Engineer: An aspartate on a loop just past a strand stands out at this site on Stage V sporulation protein S.

The target sequence is: MEVLKVSARSRSTAVAGAIAGVIREGNVAEVQAIGAGAVNQAVKAVAIARTYLEEDGIDIVCIPSFVEIDIDGQERTAVKLTVRRAS

The starting nanobody is: QVQLQESGGGLVMTGGSLRLSCAVSGRIDDNYAMAWFRQAPGKEREFVSGMLLAFDDTYSADSVKDRFTISRDKTKNTVYLQMNSLKPEDTAVYYCAAVELGPHTYKITEEDYKYWGQGTQVTVSS

Backbone model:
């Protein structure tokens, strides 16, 4: 499993390339984002990665969930998008 | 390898503002957490504000929320603490700290910070 951390300033095409690379290697991509802008970029990246992987004949699924991050007693909630091959 | 140096401390009147700087020497990447801590005389060191670099996400202790803002200038390799509406209770030595996070690190406490600056004194007078 490879963790990809995304911010609102991340470029969705760059993140998509990273996702596609992880999936092509037969691994699972875990895309983490904090806040609405970052989540938007993360979802766009998964959508773009899907088109890249379609060219390879690879189908994917995306499963959203939450991750709690505790930094110095401050709880931060990240949205986690687990991306893996459908089969 | 990583060295941190604080500056910008001093004497300021109640209600005033001050900006602290933390100059970073050495290499840090987006897998770092950066934080400001403070220690008043006779008190334990406490968390003030922090930033998860990979997420560009900032957070602050409740006591300074809405008054203190952490930020970063990546081109200058510098982290800032903007302190507004200062109170005598904010009088302390302020420290910059850093730690590299693993991909599955979801909990950090003060003991985990590996790199620390020497501190800068902030004194808020009535």
């Amino acid at each position: 499993m490879e963790v990809l951390k995304v911010s609102a300033r991340s470029r969705s095409t760059a993140v998509a390339g990273a996702i596609a690379g992880v999936i092509r290697e037969g691994n699972v991509a875990e895309v983490q984002a904090i806040g609405a802008g970052a989540v938007n970029q993360a979802v766009k990246a998964v959508a773009i990665a899907r088109t890249y992987l379609e060219e390879d004949g690879i189908d994917i699924v995306c499963i959203p969930s939450f991750v709690e991050i505790d930094i110095d007693g401050q709880e931060r909630t990240a949205v986690k998008l687990t991306v893996r091959r459908a089969s | 390898q990583v060295q941190l140096q604080e500056s910008g401390g001093g004497l300021v009147m109640t209600g005033g503002s001050l900006r602290l700087s933390c100059a970073v020497s050495g290499r840090i990447d987006d897998n770092y957490a950066m934080a400001w801590f403070r220690q008043a005389p006779g008190k334990e060191r406490e968390f003030v504000s922090g930033m998860l670099l990979a997420f560009d996400d900032t957070y602050s202790a409740d006591s300074v929320k809405d008054r203190f803002t952490i930020s970063r200038d990546k081109t200058k390799n510098t982290v800032y603490l903007q302190m507004n509406s200062l109170k005598p209770e904010d009088t302390a030595v302020y420290y910059c700290a850093a730690v590299e996070l693993g991909p599955h690190t979801y909990k950090i406490t003060e003991e985990d910070y590996k790199y620390w600056g020497q501190g800068t004194q902030v004194t808020v007078s009535s």

How do they meet?

Analyst: That aspartate, target Asp72, touches the binder's framework and CDR3. The CDR3 backbone pairs with target Asp70 and Asp72, while CDR2 covers a patch of isoleucines and forms salt bridges to Arg9 and Arg76. Numbering is sequential along each chain. All structures and outcomes here are computed, not measured in experiments.

Engineer: In the first round, does Asp57 to Asn in CDR2 make the binder stick better?

Analyst: No, predicted binding stays roughly where it was. Asn still rests against target Ile34, and a hydrogen bond replaces the salt bridge to Arg76. Elsewhere, binder His104 and Tyr106 gain contacts while Tyr59 loses Arg76. The charge seems dispensable, but the starting design remains the parent sequence, the best so far.

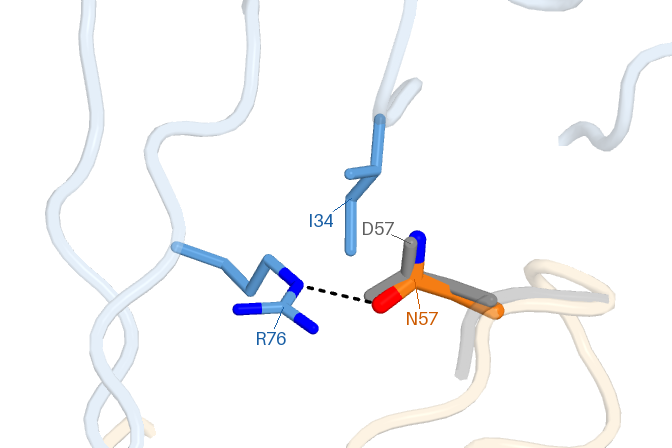
Asp57 to Asn near target Ile34 and Arg76, with the old side chain gray, the new one orange and target residues blue. Throughout, dashed lines are the polar contacts of just the one model drawn; some don't hold up in repeat predictions, and the text doesn't count them.

Engineer: Where does Tyr59 to Phe, also in CDR2, land relative to the parent sequence?

Analyst: Above it in the predictions, so Phe59 is carried forward. Either ring lies against target Ile71, Gln74 and Arg76, and binder Glu110 gains a backbone hydrogen bond to Asp72. Perhaps the hydroxyl gives up water there without finding a good partner.

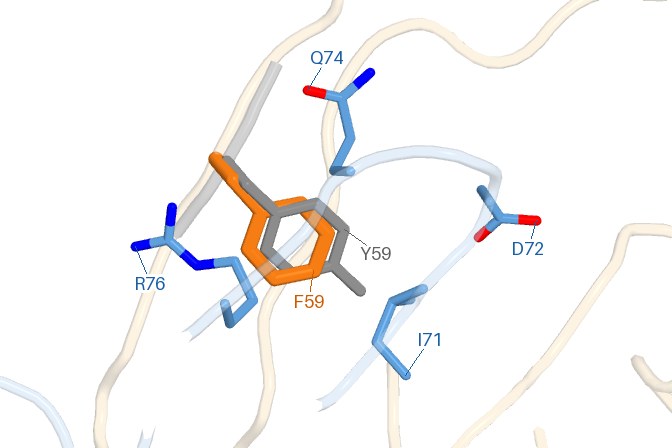
Tyr59 to Phe with target Ile71, Asp72, Gln74 and Arg76.

Engineer: Do Ala54 to Leu, Asp57 to Gln, Pro103 to Tyr and Tyr113 to His together give the target a stronger partner?

Analyst: No, a far weaker one is predicted. The original residues meet target Lys5, Arg76, Val3 and Asp72, respectively. The variant has no reliable modelled placement, so I cannot single out a cause.

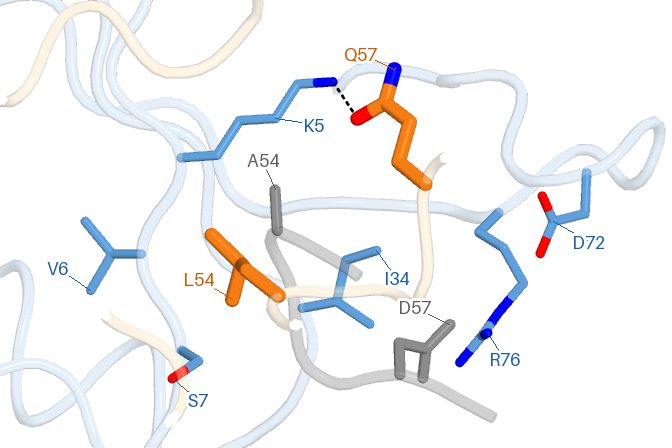
Ala54 to Leu and Asp57 to Gln, with target residues including Lys5, Ile34 and Arg76.

Engineer: Does Tyr113 to Trp in CDR3 gain or lose affinity?

Analyst: It gains predicted affinity and joins the parent sequence. Like Tyr, Trp touches target Asp72 and hydrogen bonds to it, but it also reaches Ile71. The larger ring probably covers more nonpolar surface while still offering the aspartate a donor.

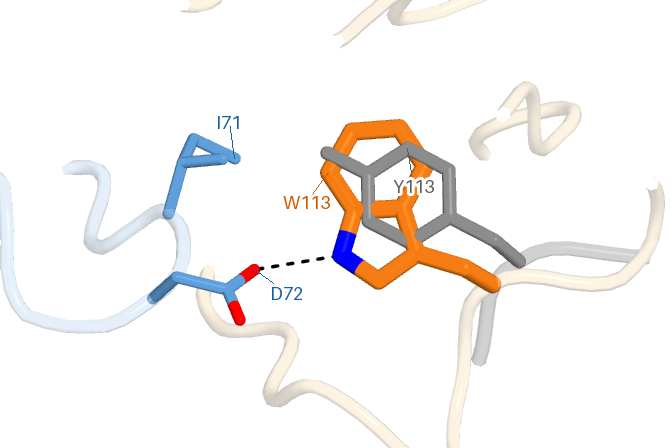
Tyr113 to Trp beside target Ile71 and Asp72.

Engineer: Does Asp56 to Glu in CDR2 improve binding?

Analyst: No, computed binding is about the same, and Asp stays. Both acids form a salt bridge with target Arg9. The longer Glu also leans against Ser7 and Arg9, with no evident benefit.

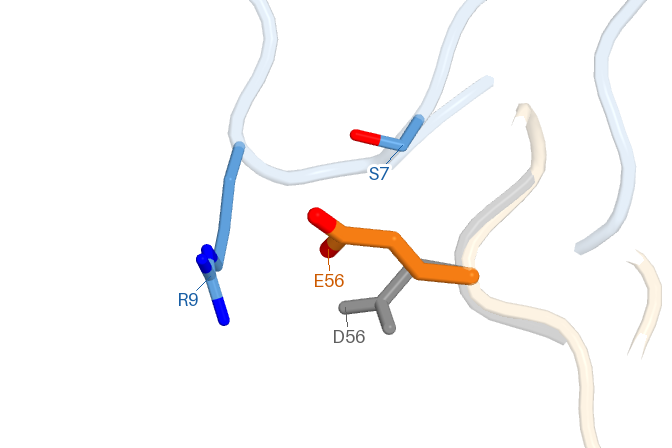
Asp56 to Glu beside target Ser7 and Arg9.

Engineer: Where does Ala54 to Tyr, by itself, land?

Analyst: Far below the parent sequence in the predictions. Both side chains touch target Lys5, so the contacts do not explain the drop. This part of CDR2 may have too little room for a large ring.

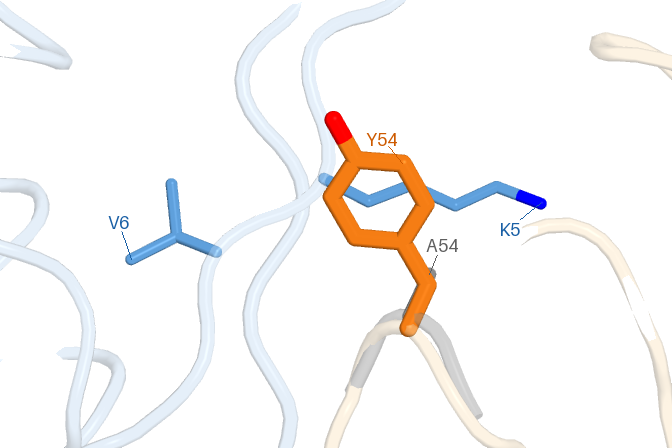
Ala54 to Tyr near target Lys5 and Val6.

Engineer: Do Leu53 to Phe, Phe55 to Tyr, Asp56 to Glu and His104 to Arg make a stronger partner?

Analyst: Yes, a stronger one is predicted, and all four enter the parent sequence. Tyr55 keeps the ring's contacts with target Lys5, Gln32, Ala33, Ile34 and Ile69, adding a hydrogen bond to Gln32. Glu56 again reaches Ser7 and Arg9. With either side chain, position 53 makes no lasting contact and 104 only grazes target Met1 and Val3. Binder Tyr106 loses its hydrogen bond to Glu30. No single mutation can take the credit.

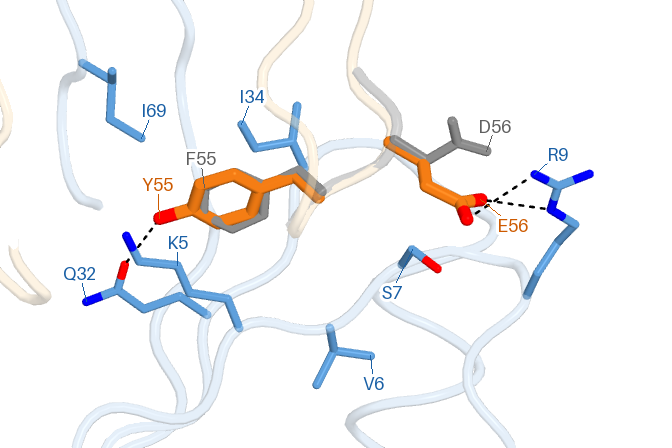
Phe55 to Tyr and Asp56 to Glu, with target residues including Ser7, Arg9, Gln32 and Ile69.

Engineer: Is affinity gained or lost with Leu52 to Val, Glu56 to Tyr, Tyr106 to Ile and Lys107 to Arg?

Analyst: Predicted affinity falls steeply. Val52 still touches target Ile71, and Arg107 still touches Asp70. Tyr56 trades the Arg9 salt bridge for a hydrogen bond and loses Ser7. Ile106 keeps the backbone pairing and reaches Ile69, but cannot hydrogen bond to Gln32. Other contacts shift both ways. The lost polar interactions may matter, though this round does not isolate them.

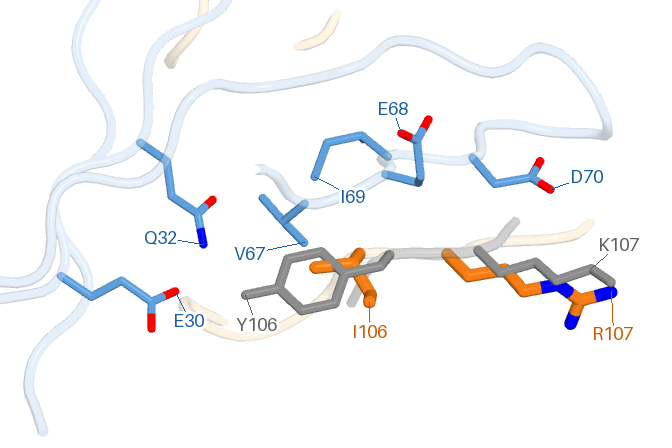
Tyr106 to Ile and Lys107 to Arg, with target residues including Gln32, Val67, Ile69 and Asp70.

Engineer: Does Thr109 to Pro in CDR3 help the binder stick?

Analyst: No, it makes predicted binding worse. Either residue only brushes target Asp72, but with Pro, binder Trp113 loses its hydrogen bond and packing there, and binder Glu110 comes close to the like-charged aspartate. Proline restricts the backbone, so it may reshape the loop and displace its neighbours.

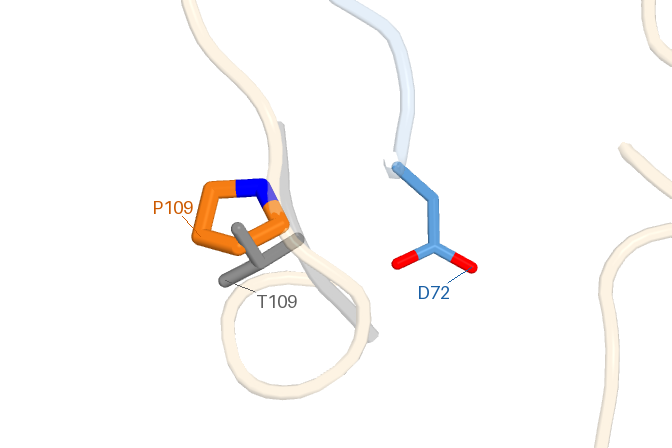
Thr109 to Pro near target Asp72.

Engineer: Where does returning Glu56 to Asp land?

Analyst: On par in the predictions, so Glu stays. The extra packing against target Ser7 and Arg9 goes, while the salt bridge survives. Either acid seems to serve, whatever its length.

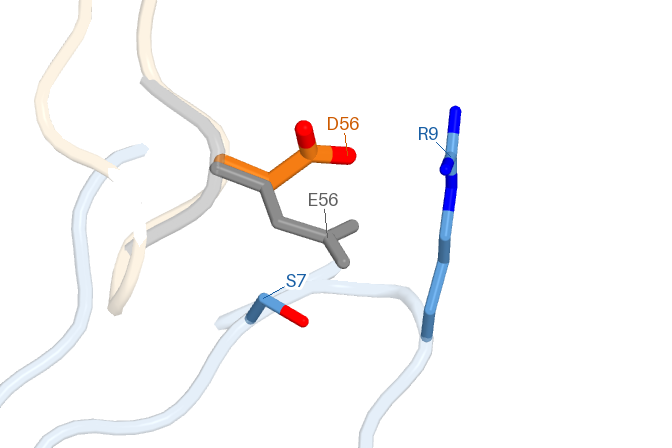
Glu56 to Asp beside target Ser7 and Arg9.

Engineer: Does the target get a stronger partner from Tyr55 to Ser, Glu56 to Tyr, Asp57 to Tyr and Ile108 to Gly?

Analyst: No, a much weaker one is expected, with no trustworthy binding arrangement. The mutations remove the ring over target Ile34 and Ile69, the acids facing Arg9 and Arg76, and the side chain against Ile71. Any of these losses could contribute.

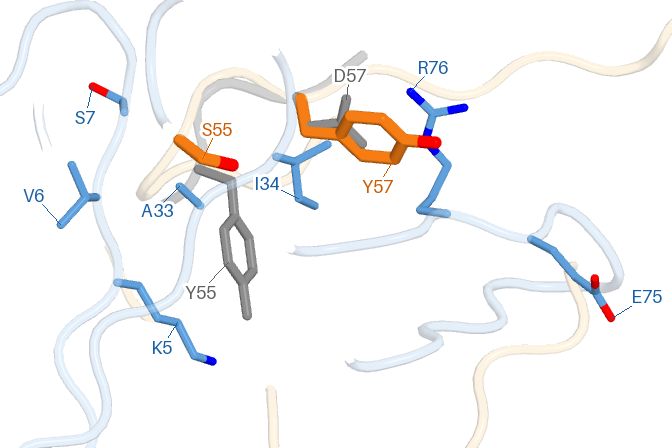
Tyr55 to Ser and Asp57 to Tyr, laid onto the parent sequence's pose, with target residues including Lys5, Ile34 and Arg76.

Engineer: Does Tyr55 to Met gain or lose affinity?

Analyst: It loses predicted affinity. Met retains target Lys5, Gln32, Ala33 and Ile34, but gives up Ile69 and the hydrogen bond to Gln32. A flexible chain may fill this patch less well than a flat ring.

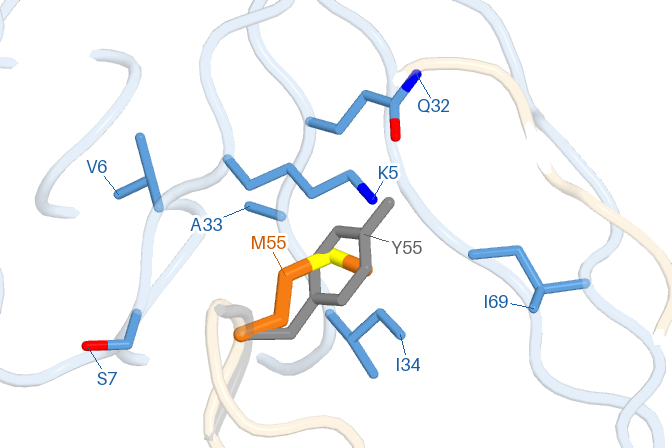
Tyr55 to Met among target residues including Lys5, Gln32, Ile34 and Ile69.

Engineer: Does Tyr55 to Phe improve binding?

Analyst: No, modelled binding is about level, and Tyr stays. Phe loses the Gln32 hydrogen bond but keeps all the packing, including target Ile69, while binder Tyr106 regains its bond to Glu30. Taken with Met, this suggests the ring matters more than the hydroxyl.

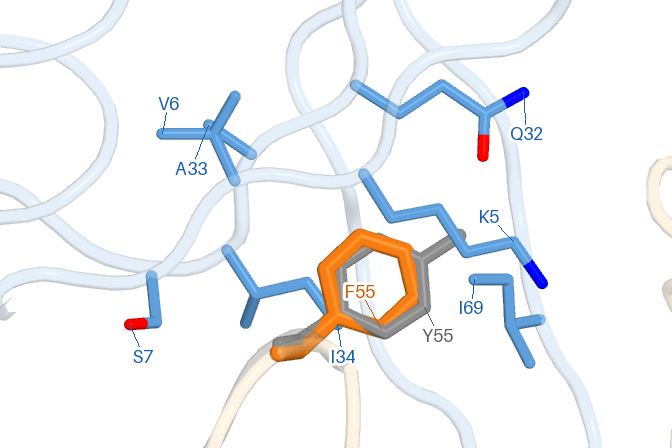
Tyr55 to Phe among target residues including Lys5, Gln32, Ile34 and Ile69.

Engineer: Where does Lys107 to Arg land on its own?

Analyst: Level with the parent sequence in the predictions, so Lys stays. Both long, positive side chains lie against target Asp70 without a salt bridge. This mutation alone is therefore unlikely to explain the drop in round eight.

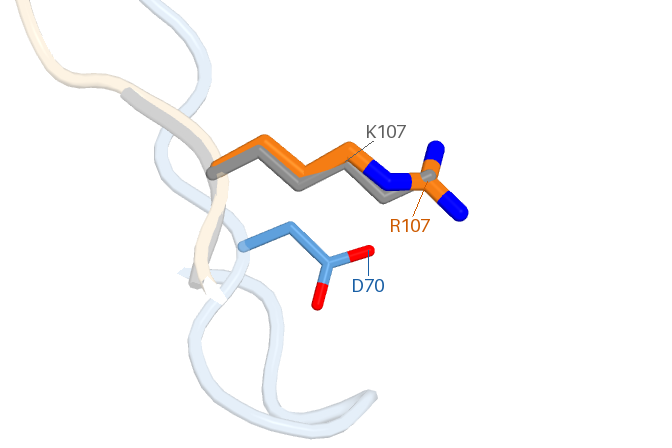
Lys107 to Arg beside target Asp70.

Engineer: Do Ala54 to Gly, Tyr55 to Phe, Gly102 to Tyr and Glu110 to Tyr yield a stronger partner?

Analyst: No, the predicted partner is far weaker. Gly54 only skims target Lys5, Val6 and Ser7, and Tyr102 loses glycine's faint contact with Lys5. Tyr110 keeps the backbone bond to Asp72. Binder Glu56 loses packing against Arg9, while Tyr106 gains Ile69. Phe55 keeps its packing and is neutral alone, so suspicion falls on the other three.

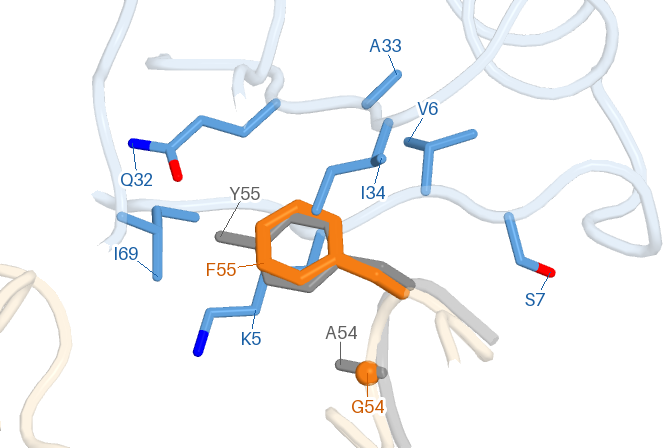
Tyr55 to Phe and Ala54 to Gly, with target residues including Lys5, Ser7, Gln32 and Ile69.

Engineer: Does Ile108 to Leu in CDR3 gain or lose affinity?

Analyst: Neither, predicted affinity is conserved, and Ile stays. Both residues touch target Ile71 and make backbone hydrogen bonds to Asp70 and Asp72. Those bonds use main-chain atoms, which probably lets a similar hydrophobic side chain substitute.

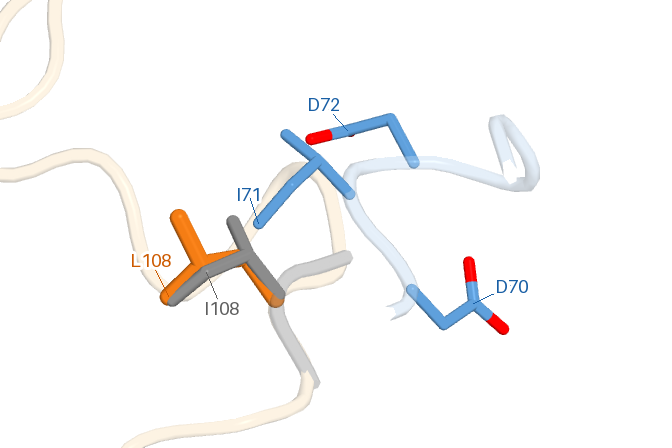
Ile108 to Leu with target Asp70, Ile71 and Asp72.

Engineer: Does returning Phe59 to Tyr make the binder stick better?

Analyst: No, predicted binding worsens. The ring still meets target Ile71, Gln74 and Arg76, so the contacts give no reason. The result agrees with round two, though, and supports the inference that a hydroxyl is costly here.

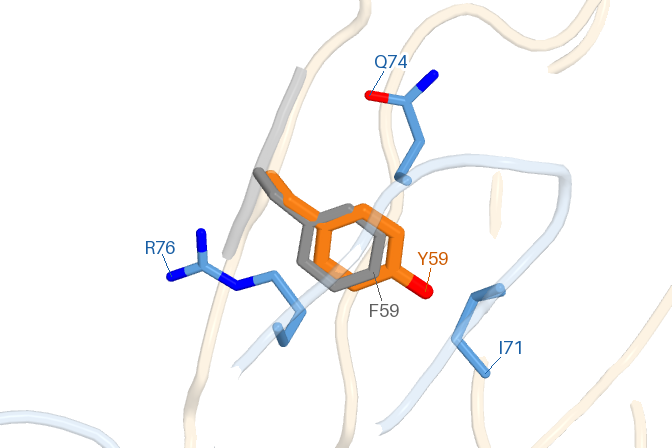
Phe59 to Tyr with target Ile71, Gln74 and Arg76.

Engineer: Where do Leu52 to Gly, Ala54 to Asn, Asp57 to Ile and Arg104 to Tyr land together?

Analyst: Far below the parent sequence in the predictions, with no dependable pose. The mutations remove the side chain against target Ile71, enlarge the one by Lys5 and take away Arg76's polar partner, besides altering a marginal CDR3 contact. Their effects cannot be separated.

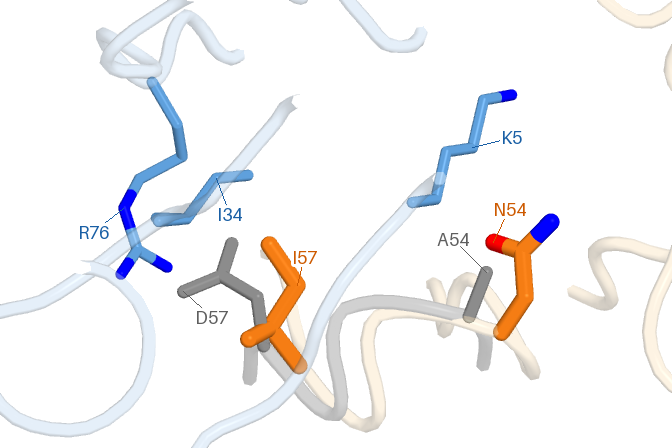
Ala54 to Asn and Asp57 to Ile near target Lys5, Ile34 and Arg76.

Engineer: Which design comes out best overall?

Analyst: The one from round seven, which carries Leu53 to Phe, Phe55 to Tyr, Asp56 to Glu, Tyr59 to Phe, His104 to Arg and Tyr113 to Trp. It is predicted to bind far better than the start, with a confidently modelled interface.

Its sequence is: QVQLQESGGGLVMTGGSLRLSCAVSGRIDDNYAMAWFRQAPGKEREFVSGMLFAYEDTFSADSVKDRFTISRDKTKNTVYLQMNSLKPEDTAVYYCAAVELGPRTYKITEEDWKYWGQGTQVTVSS

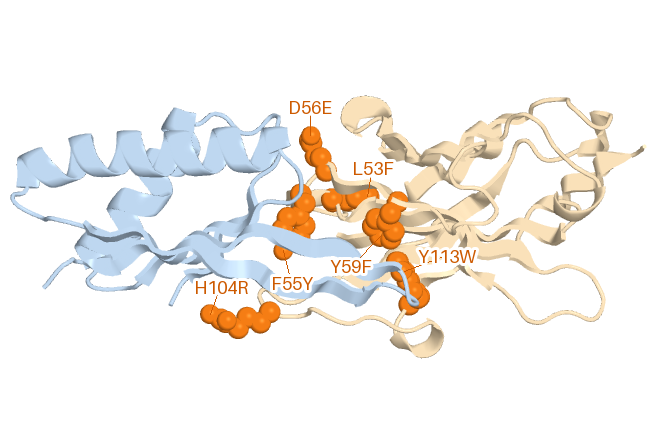
The final complex, with the target pale blue, the binder pale orange and side chains that differ from the start as orange spheres.

Engineer: What does this target want from a binder?

Analyst: The predictions favor nonpolar cover around target Ile71, with Phe at binder position 59, Ile or Leu at 108, and Trp at 113, which also hydrogen bonds to Asp72. They favor an aromatic ring at 55 over target Ile34 and Ile69. The best design also keeps Leu52 against Ile71, and the backbones of 106 and 108 paired with Asp70 and Asp72.

Polar positions look more flexible. Asp or Glu serves at 56 opposite target Arg9, Asp or Asn at 57 opposite Arg76, and Lys or Arg at 107 beside Asp70.

The predictions favor keeping Ala54, since every variant that changes it fares far worse, although only Tyr is tried alone. They argue against Met at 55, Tyr at 59 and Pro at 109.